# Substitutions in a nanobody against a bacterial ABM domain-containing protein

Target, a bacterial ABM domain-containing protein: MFVAVYWWRVHPGKEDQFRAAWRRGTELITRIYGSLGSRLHRAADGRFVGIAEWPDEETWQHAMDAKMAYDEPETRAAFVDAIADAPHDPLLTLTVTDDLLLRTLDVADEDLGRM

Starting nanobody, numbered sequentially along the chain: EVQLVESGGGVVQPGGSLRLSCAASGFTGDGNMMYWYRQAAGIERELIASITFHGTTDYVDSVKGRFTISRDNSENTMYLQMNSLRAEDTGLYYCARESDDGTSWLFLRREDELYWGQGTLVTVSS

Computed backbone of the complex, before any changes:
């Protein structure tokens, strides 16, 4: 499992616009490129931080080479309009070595037999 | 064929005003971000103003309150109104625009991913 971490600063008053465009863009990217999903966070310094999971680095790199493009220009425009600052590259790229995360549904599912 | 054509440069006295235009043609989409950059002699080209498709603007501190970026999406044209011009504003002014090919929503575009105009010269001298 491969993990990519991104950050954004959002114009004051455009946080709801940003989150809506982020959700829609994330749904499109998951369907088009096969990401395993992403979680959006608010950092203590006021930035938004997205942590995205991918099956492997090759799948992520393919999406990055395609610029994570999707055919919904209004979603891209709303996203960009909300952003005051962002980097050109992910903050971090990570390879999962050990995964001990517990989720309420996954912890309760003892049928998997590997816990 | 995509083109960006800047106009409106010229010679002006300190304290004067100029209005730059950037006409875009050959693009199939609306362009999300458009930019003005400037390059003084012997210095790297620098971003000075940006505008989104929805009209949200941003400026570097050295031009805030003096310069105004705007765009007319129906005419596919961007403008830079420059007021209270100073000698340090002298330079070659470039228009730049995002590509139409469906672009990543994760990041702002790098300079090497933009379309560029040829530049228009602004000279502020007495």
């Amino acid at each position: 499992m491969f993990v990519a971490v991104y950050w954004w600063r959002v114009h004051p008053g455009k946080e709801d616009q940003f989150r809506a465009a982020w959700r829609r863009g994330t749904e499109l990217i998951t369907r088009i490129y096969g990401s395993l999903g992403s979680r959006l966070h608010r950092a203590a310094d006021g930035r938004f931080v997205g942590i995205a999971e991918w099956p492997d680095e090759e799948t992520w790199q393919h999406a990055m080479d395609a610029k994570m493009a999707y055919d919904e220009p209004e979603t891209r425009a709303a996203f960009v309009d909300a952003i005051a600052d962002a980097p050109h590259d992910p903050l971090l790229t990570l390879t999962v070595t050990d995964d001990l995360l517990l989720r309420t549904l996954d912890v309760a599912d003892e049928d998997l037999g590997r816990m | 064929e995509v083109q960006l054509v800047e106009s409106g440069g010229g010679v002006v006295q300190p304290g004067g005003s100029l209005r730059l235009s950037c006409a875009a043609s050959g693009f199939t989409g609306d362009g999300n971000m458009m930019y003005w950059y400037r390059q003084a002699a012997g210095i790297e080209r620098e971003l000075i103003a940006s505008i989104t498709f929805h009209g949200t603007t941003d400026y570097v501190d050295s031009v805030k309150g003096r310069f105004t970026i705007s765009r007319d999406n129906s005419e596919n044209t961007m403008y830079l109104q420059m007021n209270s011009l100073r000698a340090e504003d002298t330079g070659l002014y470039y228009c730049a625009r995002e590509s139409d090919d469906g672009t990543s929503w994760l990041f702002l575009r790098r300079e090497d991913e933009l379309y560029w105009g040829q530049g228009t010269l602004v000279t502020v001298s007495s």

All structures and binding effects described here were computed, and none was measured.

## CDR3 near the target's K67 and R76

The first variant carried R109W, replacing a CDR3 arginine that sat close to two other positive charges, the target's K67 and R76. Predicted affinity was essentially unchanged, so the starting design remained the running best. The tryptophan only grazed target R76 and H88. Binder W105 gained packing against R76, while binder S104 lost its hydrogen bond to the K67 backbone, so gains and losses may have cancelled.

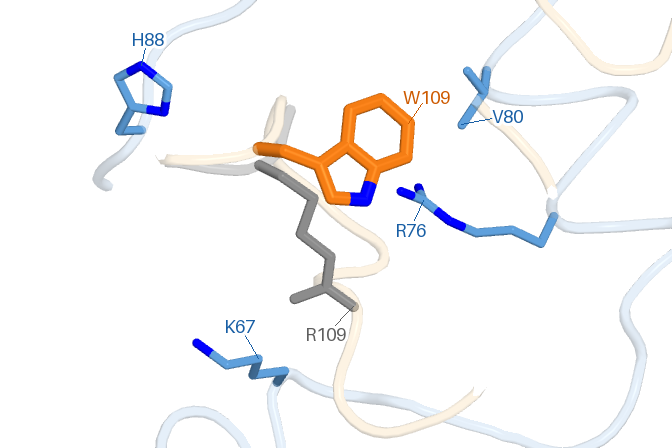
R109W near target K67, R76, V80 and H88, with the old side chain gray, the new one orange and target residues blue. Here and below, any dashes link polar atoms that lie close in one sampled model; the description keeps to bonds found in a majority of the models.

R109S exchanged the same arginine for a small polar residue. This variant outperformed the start in silico and became the running best. Serine also made little contact with target R76 and H88. The same neighboring shifts occurred, and binder W105 additionally left target W22 and G25. Relief of charge repulsion probably helped, a benefit that tryptophan's bulk may have offset.

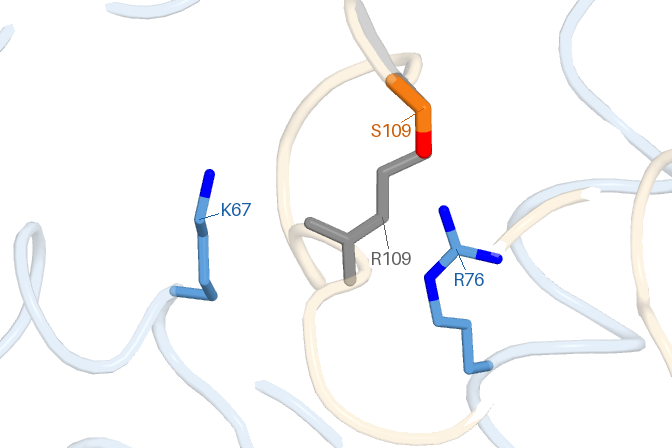
R109S beside target K67 and R76.

E98M replaced the CDR3 glutamate that formed a salt bridge with target R76. The predicted effect was strongly negative, and the variant could not be placed reliably on the target. Methionine has similar reach but no charge, which suggests that the ion pair mattered.

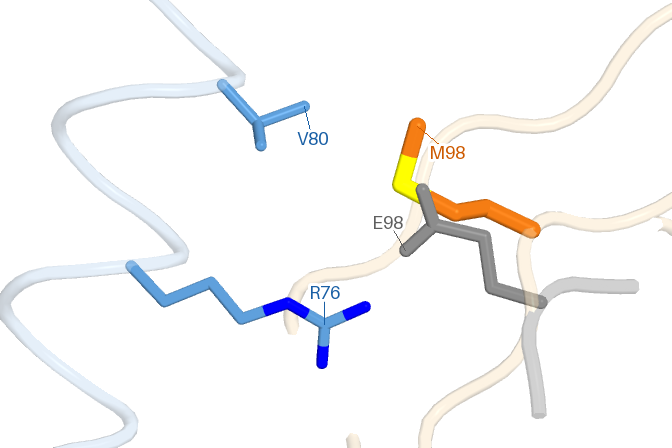
E98M with target R76 and V80.

## CDR1 and the target's H88 loop

In CDR1, G31Y put an aromatic ring where glycine had made no consistent target contact. Predicted affinity was higher, and the substitution joined S109 in the running best. The tyrosine lay against target P73, E74 and A77, while binder W105 gained contacts with target G25 and I29 and a hydrogen bond to Y70. Covering that helical surface with a broad ring plausibly supplied the gain.

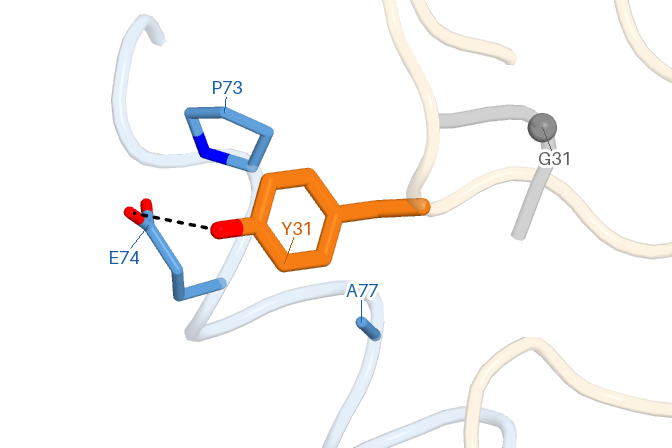
G31Y against target P73, E74 and A77, with the old binder laid onto the new pose.

R110Y altered a CDR3 arginine that rested on target H88 and formed a salt bridge with D89. The variant underperformed the running best by a wide margin in silico, and no dependable binding geometry emerged. Tyrosine can pack against histidine but offers aspartate no countercharge, the likely problem here.

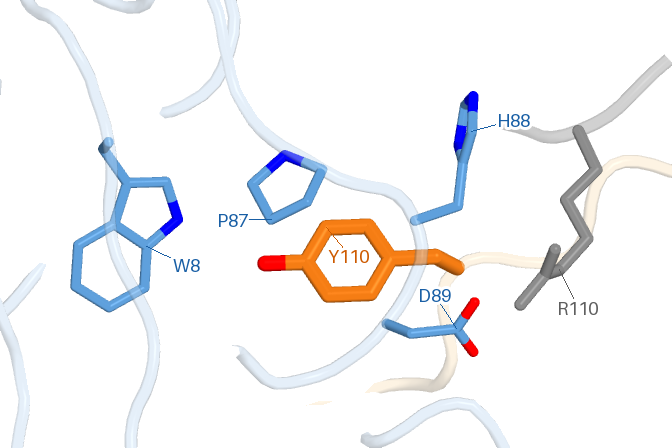
R110Y laid onto the earlier design's pose, with target W8, P87, H88 and D89.

The next variant combined Y31G, removing the ring from target P73, E74 and A77, with L108V, at a CDR3 residue whose backbone hydrogen-bonded to target H88. Its predicted affinity was lower. Valine kept that bond, but glycine only skimmed the helix, and binder W105 lost its contacts with target Y70 and R76. Losing the ring seems the likelier cause, although L108V was never tested alone.

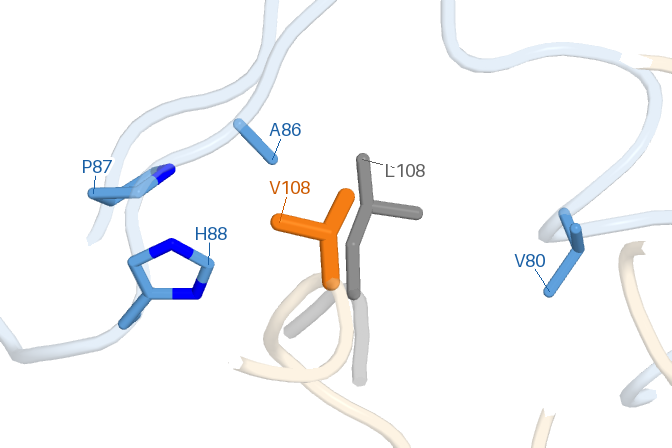
L108V among target V80, A86, P87 and H88.

## Along the target helix from R76 to D81

T52R lengthened a CDR2 residue that had both packed against and hydrogen-bonded to target D81. The predicted effect was negative. Arginine touched target V80 and D81 but bonded to the backbone of V80 and I83 instead. Binder L108 gained contact with I83, and binder W105 lost its bond to target Y70. The new bonds of a long, flexible side chain apparently did not replace threonine's short link to D81.

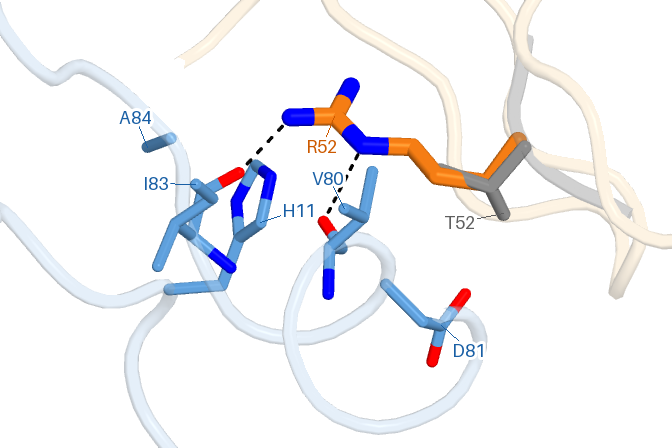
T52R with target H11, V80, D81, I83 and A84.

N32G in CDR1 came together with T103V in CDR3. In the running best, the asparagine had no stable target contact, and the threonine only brushed target K67 and R76. The pair outperformed that design in silico, and both substitutions were carried forward. Glycine likewise made no steady contact, whereas valine packed against R76. A nonpolar group along arginine's aliphatic stem could explain the gain, but so could extra backbone freedom in CDR1, and neither substitution was isolated.

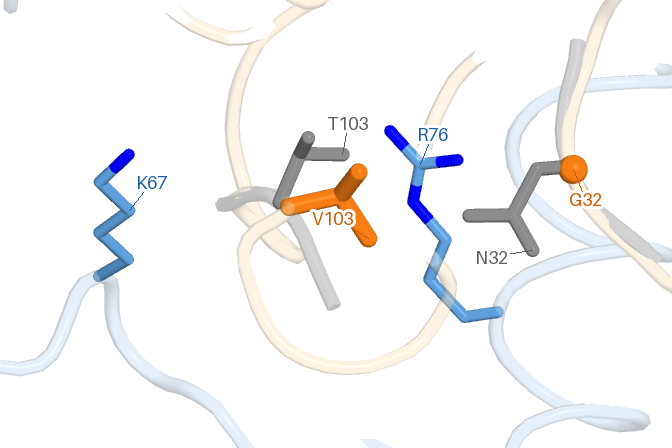
T103V and N32G, shown with target K67 and R76.

## The patch around the target's Y6, M64 and P90

F107L was paired with S109Y in CDR3. The phenylalanine had nestled among target Y6, M64, H88, D89 and P90, while the serine scarcely reached R76 and H88. Predicted affinity was far lower. Leucine retained only H88 and D89, and the new tyrosine's backbone hydrogen-bonded to H88. Leucine probably filled the site too poorly, though the bulk at binder position 109 may have contributed.

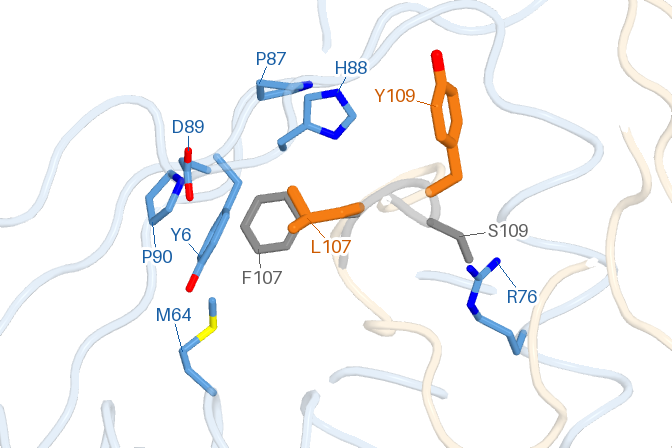
F107L and S109Y with target Y6, M64, R76 and P87 through P90.

F107Y with S109G changed the same two residues, adding a hydroxyl to the packed ring and removing the lightly engaged serine side chain. This combination underperformed the running best in silico. Tyrosine kept most of the ring's partners and added target P87, but lost M64. Glycine grazed target H88, and binder L108 picked up target V80. The hydroxyl may have displaced the ring, or glycine may have loosened the loop.

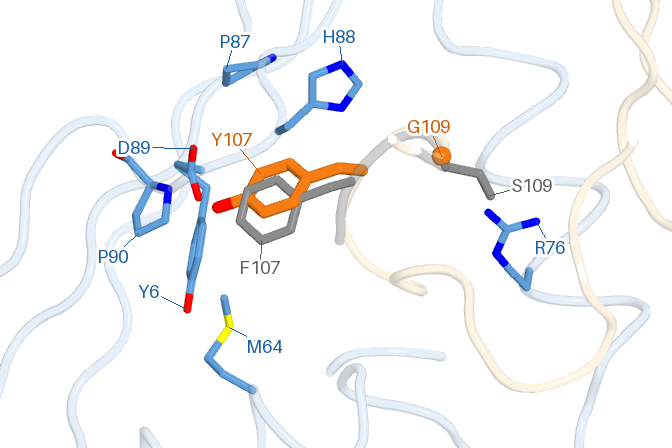
F107Y and S109G with target Y6, M64, R76 and P87 through P90.

## Around the target's P73 and K67

Y31A trimmed the CDR1 ring lying on target P73, E74 and A77 to a methyl group. The predicted effect was large and negative. Alanine kept only slight contact with P73 and A77, although binder W105 gained packing against target T75. This single substitution supports the idea that position 31 needs enough surface to cover the helix.

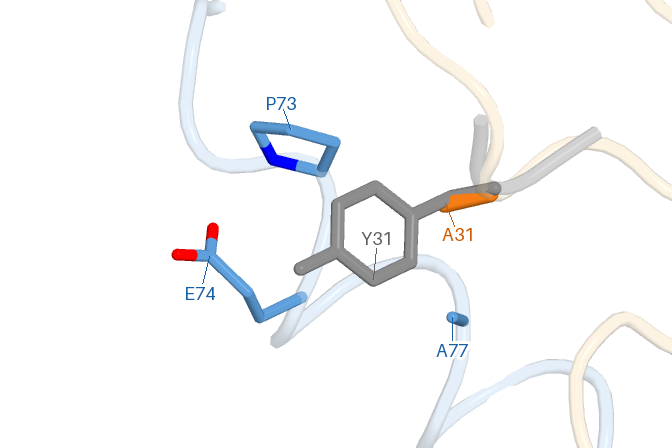
Y31A facing target P73, E74 and A77.

E113Q neutralized the CDR3 glutamate that was salt-bridged to target K67. Predicted affinity came out lower than for the running best. Glutamine hardly touched the lysine, and because it nearly matches glutamate in size, the missing charge is the natural explanation.

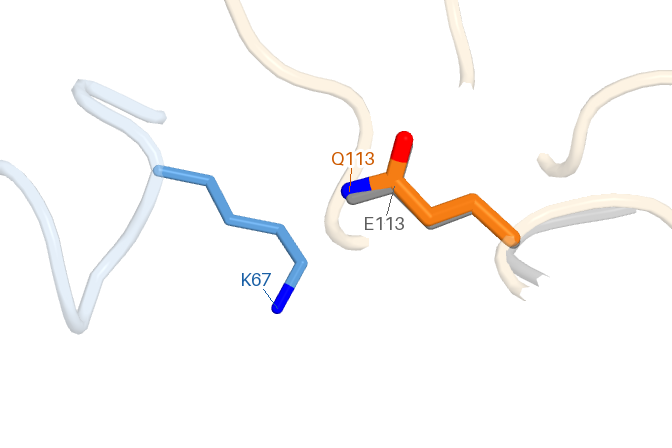
E113Q next to target K67.

## The target's V80 to H88 stretch and H11 loop

M33Q and L108W were made together. The CDR1 methionine had rested on target V80, and the CDR3 leucine on target I83 and A86, with its backbone bonded to H88. In silico, the variant underperformed severely. Glutamine nearly lost V80, whereas tryptophan kept leucine's contacts and added packing on target D85 and hydrogen bonds to the backbone of A86 and P87. Losing nonpolar cover on V80 may have outweighed these additions, but a cost from the larger ring cannot be excluded.

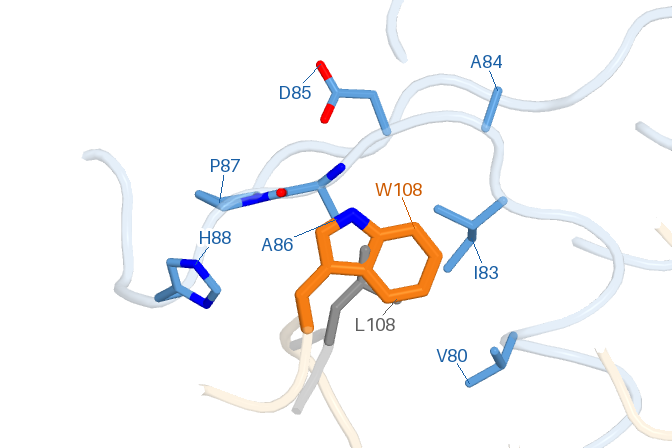
L108W with target V80 and I83 through H88.

F107E with L108T made two adjacent CDR3 residues polar: the ring spanning target Y6, M64 and H88 through P90, and the leucine on target I83 and A86. Predicted affinity was much lower, and the modelled complex was too uncertain to assign contacts. A carboxylate in a largely nonpolar site beside target D89 would probably be costly, though threonine's share is unknown.

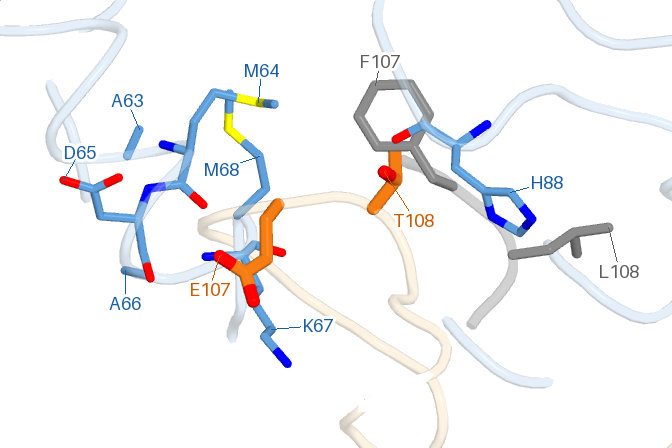
F107E and L108T laid onto the earlier design's pose, with target A63 through M68 and H88.

In CDR2, T56R replaced a threonine that leaned on target H11 and hydrogen-bonded to both K14 and D81. The predicted effect was sharply negative. Arginine contacted H11 and D81, bonding to H11 and the D81 backbone, but the K14 bond disappeared. Elsewhere, binder F107 gained a backbone bond to target R76, and binder L108 touched target V80. Breaking the compact polar bridge and bringing positive charge near K14 likely outweighed those gains.

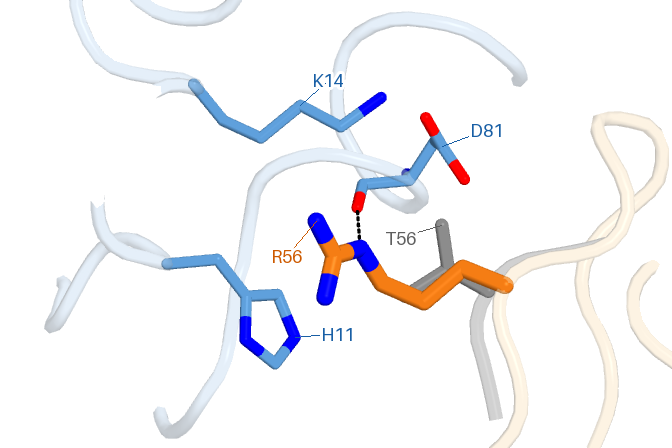
T56R with target H11, K14 and D81.

## The whole interface

The overall best design carried G31Y, N32G, T103V and R109S. It far outperformed the start in silico, and its interface was modelled with confidence.

Final nanobody: EVQLVESGGGVVQPGGSLRLSCAASGFTGDYGMMYWYRQAAGIERELIASITFHGTTDYVDSVKGRFTISRDNSENTMYLQMNSLRAEDTGLYYCARESDDGVSWLFLSREDELYWGQGTLVTVSS

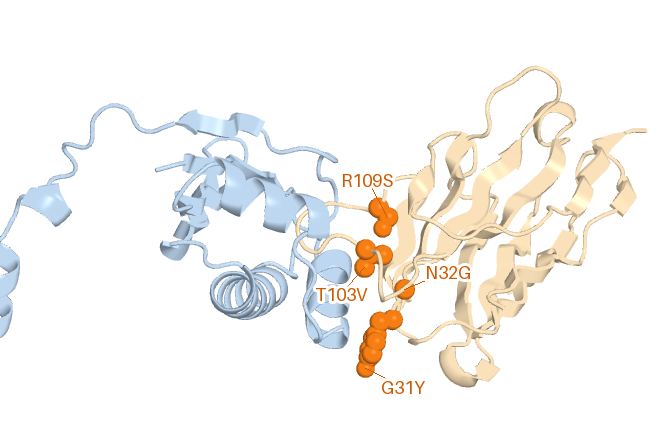
The final complex, with the target pale blue, the binder pale orange and side chains that differ from the start as orange spheres.

The predictions favor a hydrophobic stretch in CDR3, with phenylalanine at 107 against target Y6, M64 and H88 through P90, and leucine at 108 on target I83 and A86. Binder W105 and L106 extend this surface toward target M68, although neither was varied. Around it, they favor complementary charges: binder E98, R110 and E113 opposite target R76, D89 and K67, respectively. Small, neutral serine suits position 109, and V103 with G32 is favored as a pair.

Along the target helix, the preferred binder residues are a broad aromatic at 31, probably a nonpolar side chain at 33, and short hydrogen-bonding threonines at 52 and 56 for target D81. The predictions argue against neutralizing the salt bridges, placing arginine at 52, 56 or 109, or shrinking the ring at 31. With less certainty, because those substitutions came in pairs, they also disfavor a smaller or more polar residue at 107.